Engineer: The binder covers a long, mostly helical face of BLOC-1 subunit 6 from Neognathae, where hydrophobic side chains lie among polar and charged ones.

The target is: MFRYLWNSRSDASPDEGVVEDLPLIDEKAVEQLTEGLISHYLPDLQRSKSALQELTQNQVVLLETLEQEISKFKECNSIVDINALKRALKLQQKRQKEELEREQQLEKGY

The starting design, a 77-residue minibinder, is: MKKAIEKVIKKRKKIKKELKELKKLIDEYAERIARAISSGSLSEAEKAEKQEEEILKLRQKIRNELQEVINILKELA

Predicted complex (target, then binder):
Amino acid sequence: MFRYLWNSRSDASPDEGVVEDLPLIDEKAVEQLTEGLISHYLPDLQRSKSALQELTQNQVVLLETLEQEISKFKECNSIVDINALKRALKLQQKRQKEELEREQQLEKGY
Amino acid sequence: MKKAIEKVIKKRKKIKKELKELKKLIDEYAERIARAISSGSLSEAEKAEKQEEEILKLRQKIRNELQEVINILKELA
Repeated sequence: MFRYLWNSRSDASPDEGVVEDLPLIDEKAVEQLTEGLISHYLPDLQRSKSALQELTQNQVVLLETLEQEISKFKECNSIVDINALKRALKLQQKRQKEELEREQQLEKGY
Repeated sequence: MKKAIEKVIKKRKKIKKELKELKKLIDEYAERIARAISSGSLSEAEKAEKQEEEILKLRQKIRNELQEVINILKELA
């Protein structure tokens, strides 16, 4: 099995090579074939690496965008406590009903 | 490789649409709170509370989808 011969820090090298135990193989013929395959596919490998790096950076931008929108929500939420607002409005409604009922009772008494 | 990249692109388009929806929900949430306060409306306050839940759910959904994309990119690297 063929192992890729490149380094992730260089233009040509994979992180690990593909090595097969192939007895009787001429080492120079293997080197020439390997060199030919690398030079033929190297531009495609570089373009693929660049595309993956760009996609990864785009993911960082999307994460930042998400947190920016959530920051707007958190800011609003910190200024207004919705549970406290609901409790205040419920209490206000209850007091208004009780005051109306007291006014109606006073009118009937007279 | 090609299939995985196409999946990433498709998921990214979906994530962008969900981010626009999230922005709309957050803008509506702020407006609804303002109406609840100015009109003394318990109904608007209850609707804002429900939107808060929707906003947090959508944030988590988007975050999960972003993580799925990151995982695909790690497998390609």

Analyst: All the structures and binding changes here are computed, not measured. Each variant is compared with the template, the best design so far.

Engineer: What does I26M do? Ile26, in the binder's first helix, rests against the target's Glu69, Lys72 and Phe73.

Analyst: It ranks lower, with no reliable pose. The longer, more flexible methionine may fit this spot poorly.

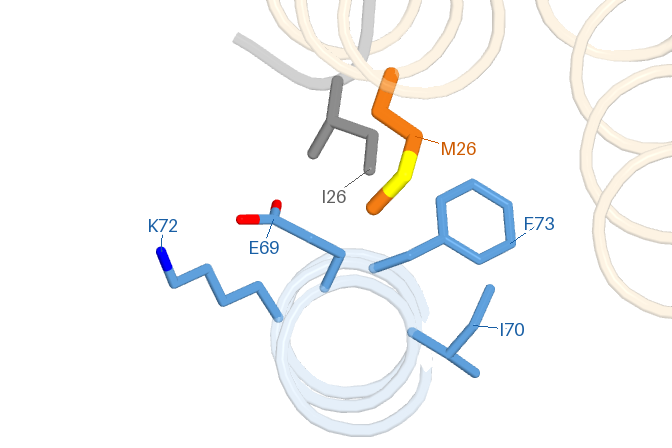
I26M near the target's Glu69, Lys72 and Phe73, with the old side chain gray, the new one orange and target residues blue. Only one of the repeated predictions is pictured each time, with dashes for its possible hydrogen bonds; the text goes by what most predictions agree on, which may be fewer bonds.

Engineer: And Y29N? The binder's Tyr29 lies on the target's Phe73 and Cys76 and hydrogen-bonds to Asn77.

Analyst: Computed binding goes down, and the placement is uncertain. Asparagine probably cannot cover the surface the ring does.

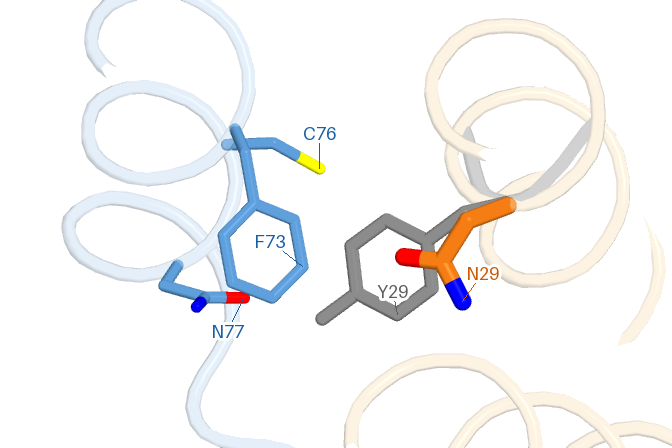
Y29N beside the target's Phe73, Cys76 and Asn77.

Engineer: What about I33R+A48P+E52D+R59H? Ile33 touches the target's Val80. In the second helix, Ala48 grazes target Ile82, Glu52 meets Phe73, and Arg59 pairs with Glu67 and contacts Ile70, near Lys74.

Analyst: Predicted affinity falls sharply, and no dependable complex emerges. Proline inside a helix is a natural suspect, but no substitution is isolated.

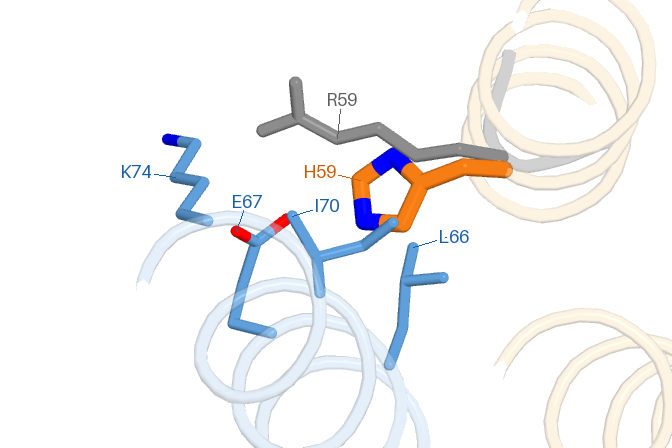
R59H laid onto the template's pose, near the target's Glu67, Ile70 and Lys74.

Engineer: Suppose Y29K replaces that tyrosine on the target's Phe73 and Cys76?

Analyst: It ranks far lower, without a trustworthy pose. A charged side chain may be unwelcome against those nonpolar residues.

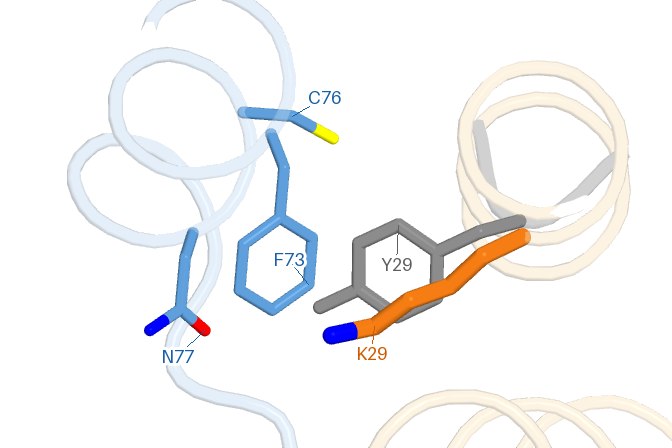
Y29K laid onto the template's pose, by the target's Phe73, Cys76 and Asn77.

Engineer: How does L42R fare? Leu42, early in the second helix, nestles against the target's Lys86, Leu89 and Lys90.

Analyst: Computed binding drops steeply, and the binder has no clear placement. Leucine suits the lysines' hydrocarbon stems, whereas arginine likely repels their positive tips.

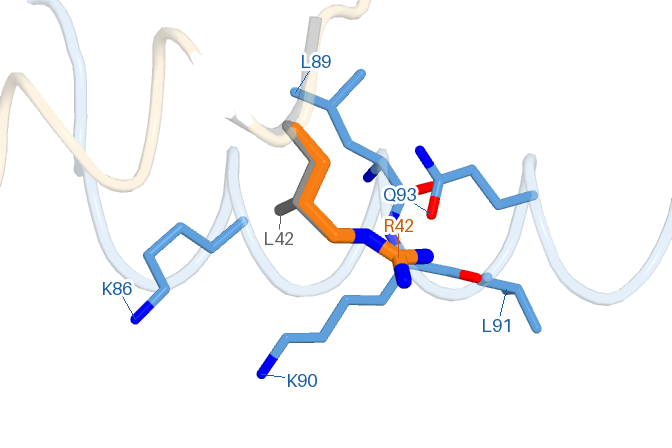
L42R laid onto the template's pose, near the target's Lys86, Leu89 and Lys90.

Engineer: Take K23V+E46M+E52Y+L66M. Binder Lys23 touches the target's Glu69 near Lys72, Glu46 brushes Lys86, Glu52 meets Phe73, and binder Leu66 sits on the target's Leu62 and Leu63.

Analyst: The variant ranks lower. With the pose unresolved and the changes made together, the cause stays open.

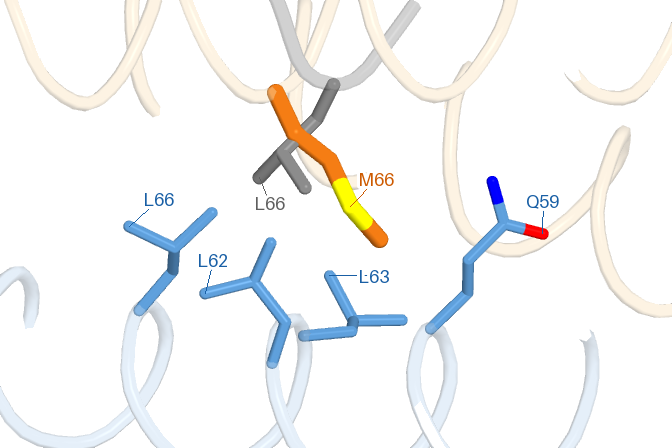
L66M among the target's Gln59, Leu62, Leu63 and Leu66.

Engineer: What happens with R12Q? Arg12, in the first helix, leans on the target's Leu62.

Analyst: Predicted affinity rises, and this becomes the template. Gln12 contacts the target's Leu55 and hydrogen-bonds to Thr56 and the Leu52 backbone, while its own backbone bonds to Gln59. A neutral amide, able to both donate and accept hydrogen bonds, plausibly suits this uncharged stretch better.

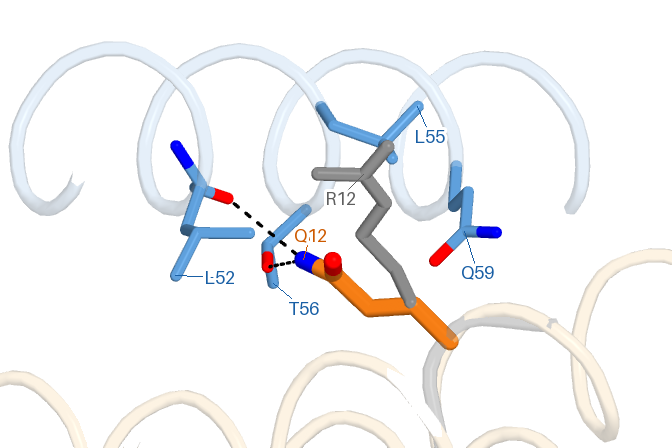
R12Q with the old binder laid onto the new pose, by the target's Leu52, Leu55, Thr56 and Gln59.

Engineer: And K23R+E46Q+E52L+I55M? Lys23 now touches the target's Leu66 and pairs with Glu69, while Glu52 pairs with target Lys74. Glu46 and Ile55 only skim the target's Lys86 and Ile70, respectively.

Analyst: It ranks much lower, with no credible pose. Losing the Glu52 salt bridge could contribute, but its share is unknown.

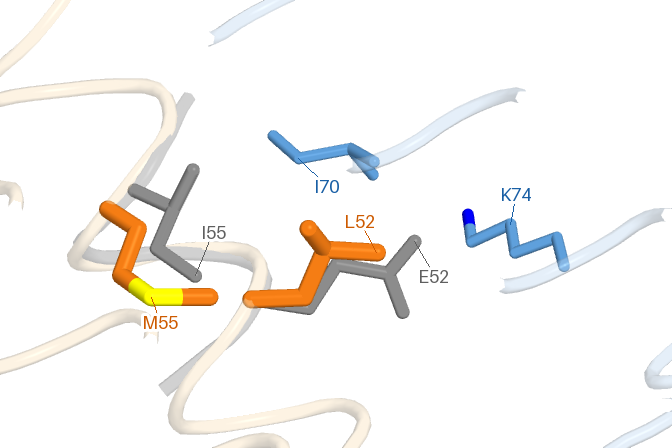
E52L+I55M laid onto the template's pose, near the target's Ile70 and Lys74.

Engineer: What about L73Y? Leu73, late in the second helix, contacts the target's Leu52 and Gln53.

Analyst: Predicted affinity falls a long way. Yet Tyr73 touches both residues, hydrogen-bonds to their backbones, and also reaches and bonds to target Thr56. Binder Ile70 loses its contact with Thr56, so the ring may crowd the interface, but the contacts don't explain so large a drop.

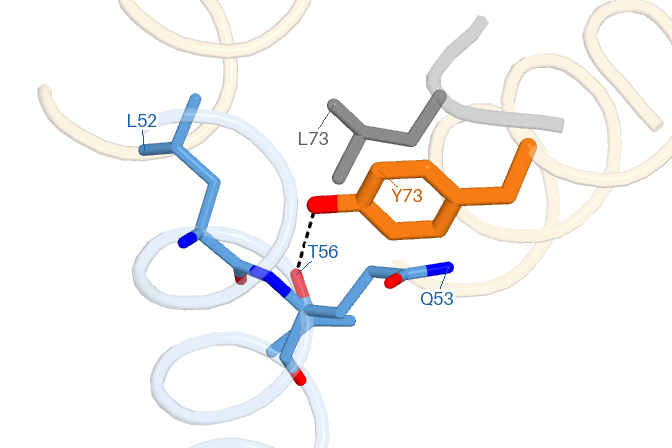
L73Y against the target's Leu52, Gln53 and Thr56.

Engineer: How about I26S? In this template, Ile26 lies against the target's Leu66, Glu69 and Ile70.

Analyst: Computed binding is about unchanged, so the template stays. Ser26 just grazes Glu69, and the binder shifts, bringing its Val8 onto target Leu55. Given the methionine result, shrinking this residue may be easier than lengthening it, though the templates differ.

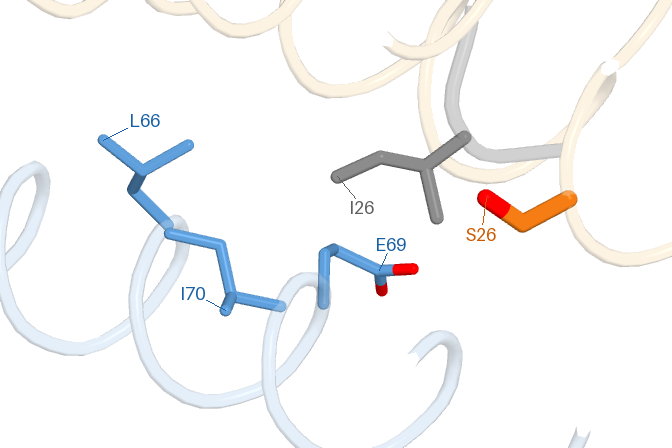
I26S near the target's Leu66, Glu69 and Ile70.

Engineer: Then R59I? The binder's Arg59 rests on the target's Glu67 and forms a salt bridge with it.

Analyst: It ranks higher and is the new template. Ile59 settles on target Ile70, so hydrophobic packing seems to be worth more here than an ion pair. The pose also shifts, with binder Ile5 and Val8 on target Leu55 and Gln12 bonding to its backbone. I26S makes similar changes without benefit, so the shift alone is an unlikely explanation.

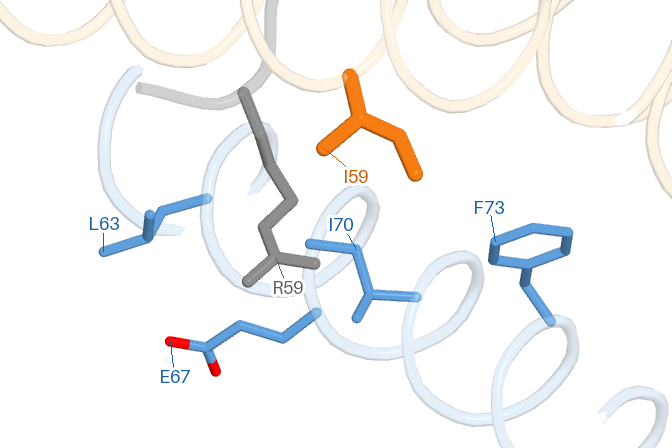
R59I among the target's Leu63, Glu67, Ile70 and Phe73.

Engineer: What does I33T do? Ile33 contacts Val80, in a target loop.

Analyst: The ranking holds about level, and the template stands. Thr33 touches target Ile82 instead, while binder Ile37 loses target Leu85. Threonine, branched like isoleucine, may preserve enough packing.

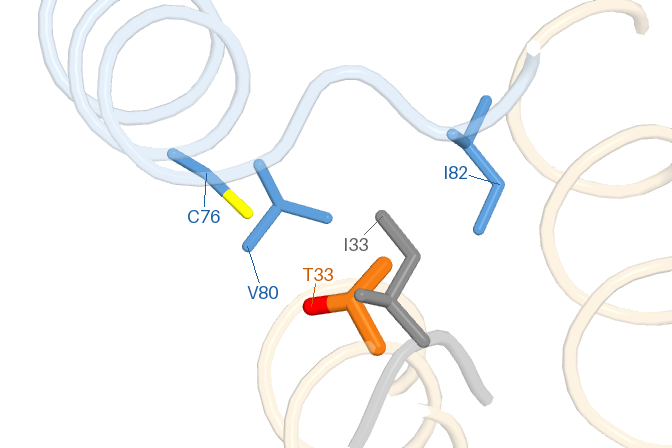
I33T by the target's Cys76, Val80 and Ile82.

Engineer: And Y29S, where the tyrosine still engages the target's Phe73, Cys76 and Asn77?

Analyst: Predicted affinity hardly moves, and it isn't adopted. Ser29 makes no lasting contact, so the ring appears dispensable here. Lost packing may therefore not fully explain the asparagine and lysine results, unless the starting design depends on it more.

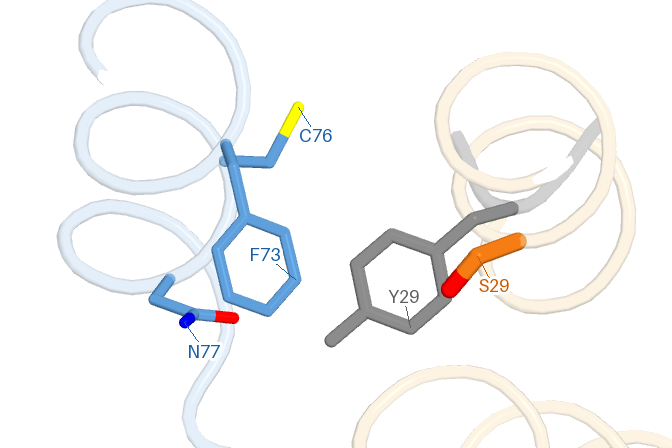
Y29S near the target's Phe73, Cys76 and Asn77.

Engineer: What about L76I? Leu76, near the binder's C-terminus, sits on the target's Leu52.

Analyst: It ranks about the same, leaving the template in place. Ile76 keeps that contact, so either hydrophobic shape seems to serve.

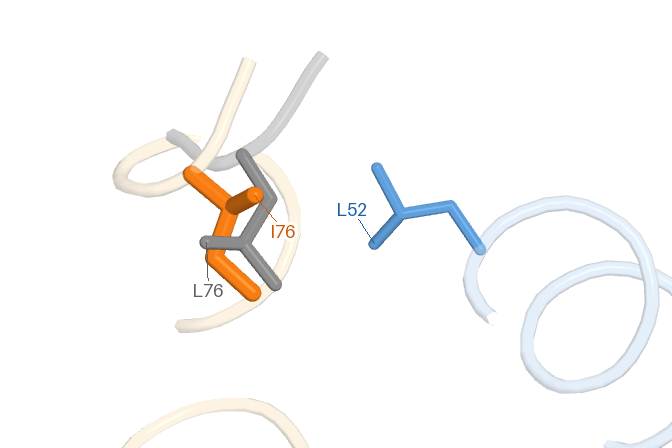
L76I against the target's Leu52.

Engineer: And V69A? Val69, in the second helix, touches the target's Gln59.

Analyst: Computed binding stays roughly level, and valine is kept. Ala69 scarcely reaches Gln59, suggesting this contact contributes little.

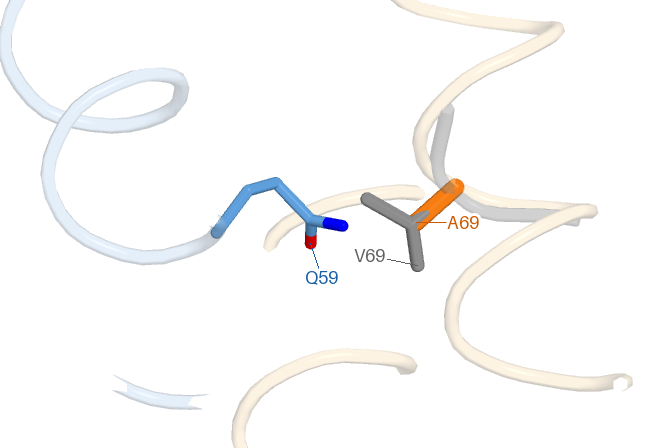
V69A beside the target's Gln59.

Engineer: How does I70Y compare? The binder's Ile70 also leans on target Gln59.

Analyst: Predicted affinity is essentially steady, so isoleucine stays. Tyr70 only brushes Gln59, and its bulk probably finds room outside the interface.

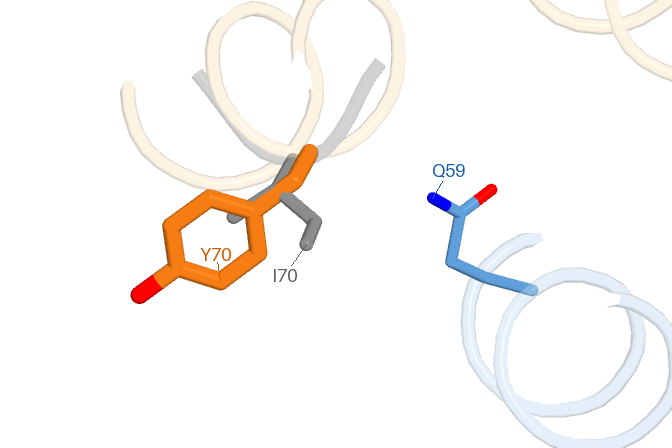
I70Y beside the target's Gln59.

Engineer: What of E31M+I33T+I37V+E52K? In the first helix, Glu31 has no stable target contact, Ile33 touches target Val80, and Ile37 touches Val80 and Leu85. Glu52 rests on target Phe73.

Analyst: Computed binding goes up, and all four substitutions enter the template. Met31 still makes no stable contact, Thr33 meets the target's Cys76, Val80 and Ile82, and Val37 keeps only Val80. Lys52 stays on Phe73 and hydrogen-bonds to target Asn83, as binder Glu49 now does too. Those bonds may help, but no single substitution can take credit, and I33T alone is neutral.

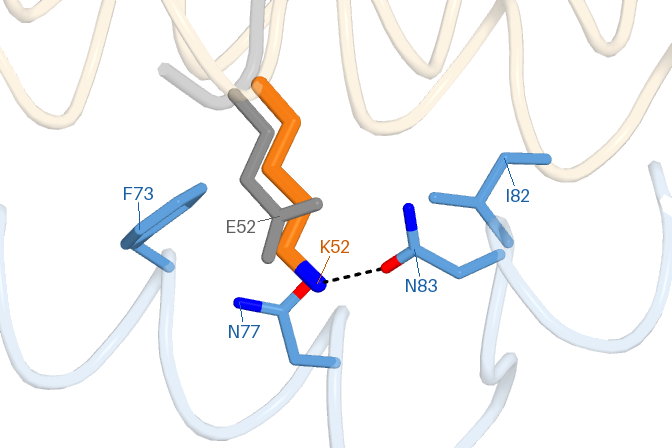
E52K among the target's Phe73, Asn77, Ile82 and Asn83.

Engineer: Which design is best overall?

Analyst: The one carrying R12Q+E31M+I33T+I37V+E52K+R59I, which ranks far higher than the start and has a confidently predicted interface.

Its sequence is: MKKAIEKVIKKQKKIKKELKELKKLIDEYAMRTARAVSSGSLSEAEKAEKQKEEILKLIQKIRNELQEVINILKELA

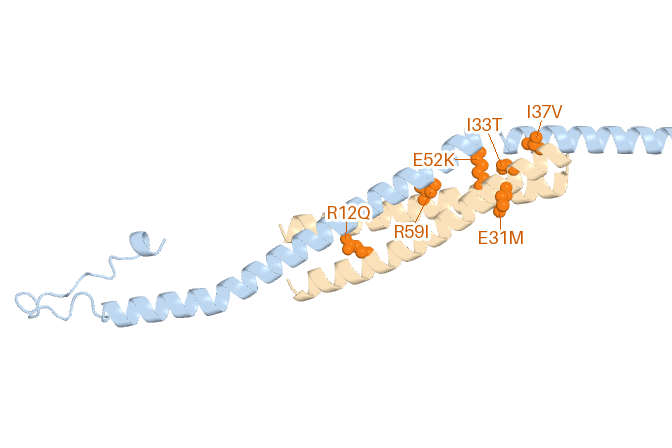
The whole final complex, with the target pale blue, the binder pale orange and side chains that differ from the start as orange spheres.

Engineer: So what does this target want from a binder?

Analyst: The predictions favor a hydrophobic strip with well-placed polar partners. On the binder, that means glutamine at 12, bonding near the target's Leu55, Asn58 and Gln59, and isoleucine at 59, covering the target's Ile70 and Phe73. Leucine is favored at 42, by target Leu89 and Lys90, and at 73, by target Leu55 and Gln59. Binder Leu19 and Leu66 cover the leucines around target Leu62, while Glu49 and Lys52 bond to target Asn83, though none of these is tested alone.

Binder positions 26, 29, 33 and 69 tolerate certain smaller residues, 70 accepts tyrosine, and 76 isoleucine. The predictions argue against arginine at 42, tyrosine at 73 and, at least in the starting design, methionine at 26 and asparagine or lysine at 29.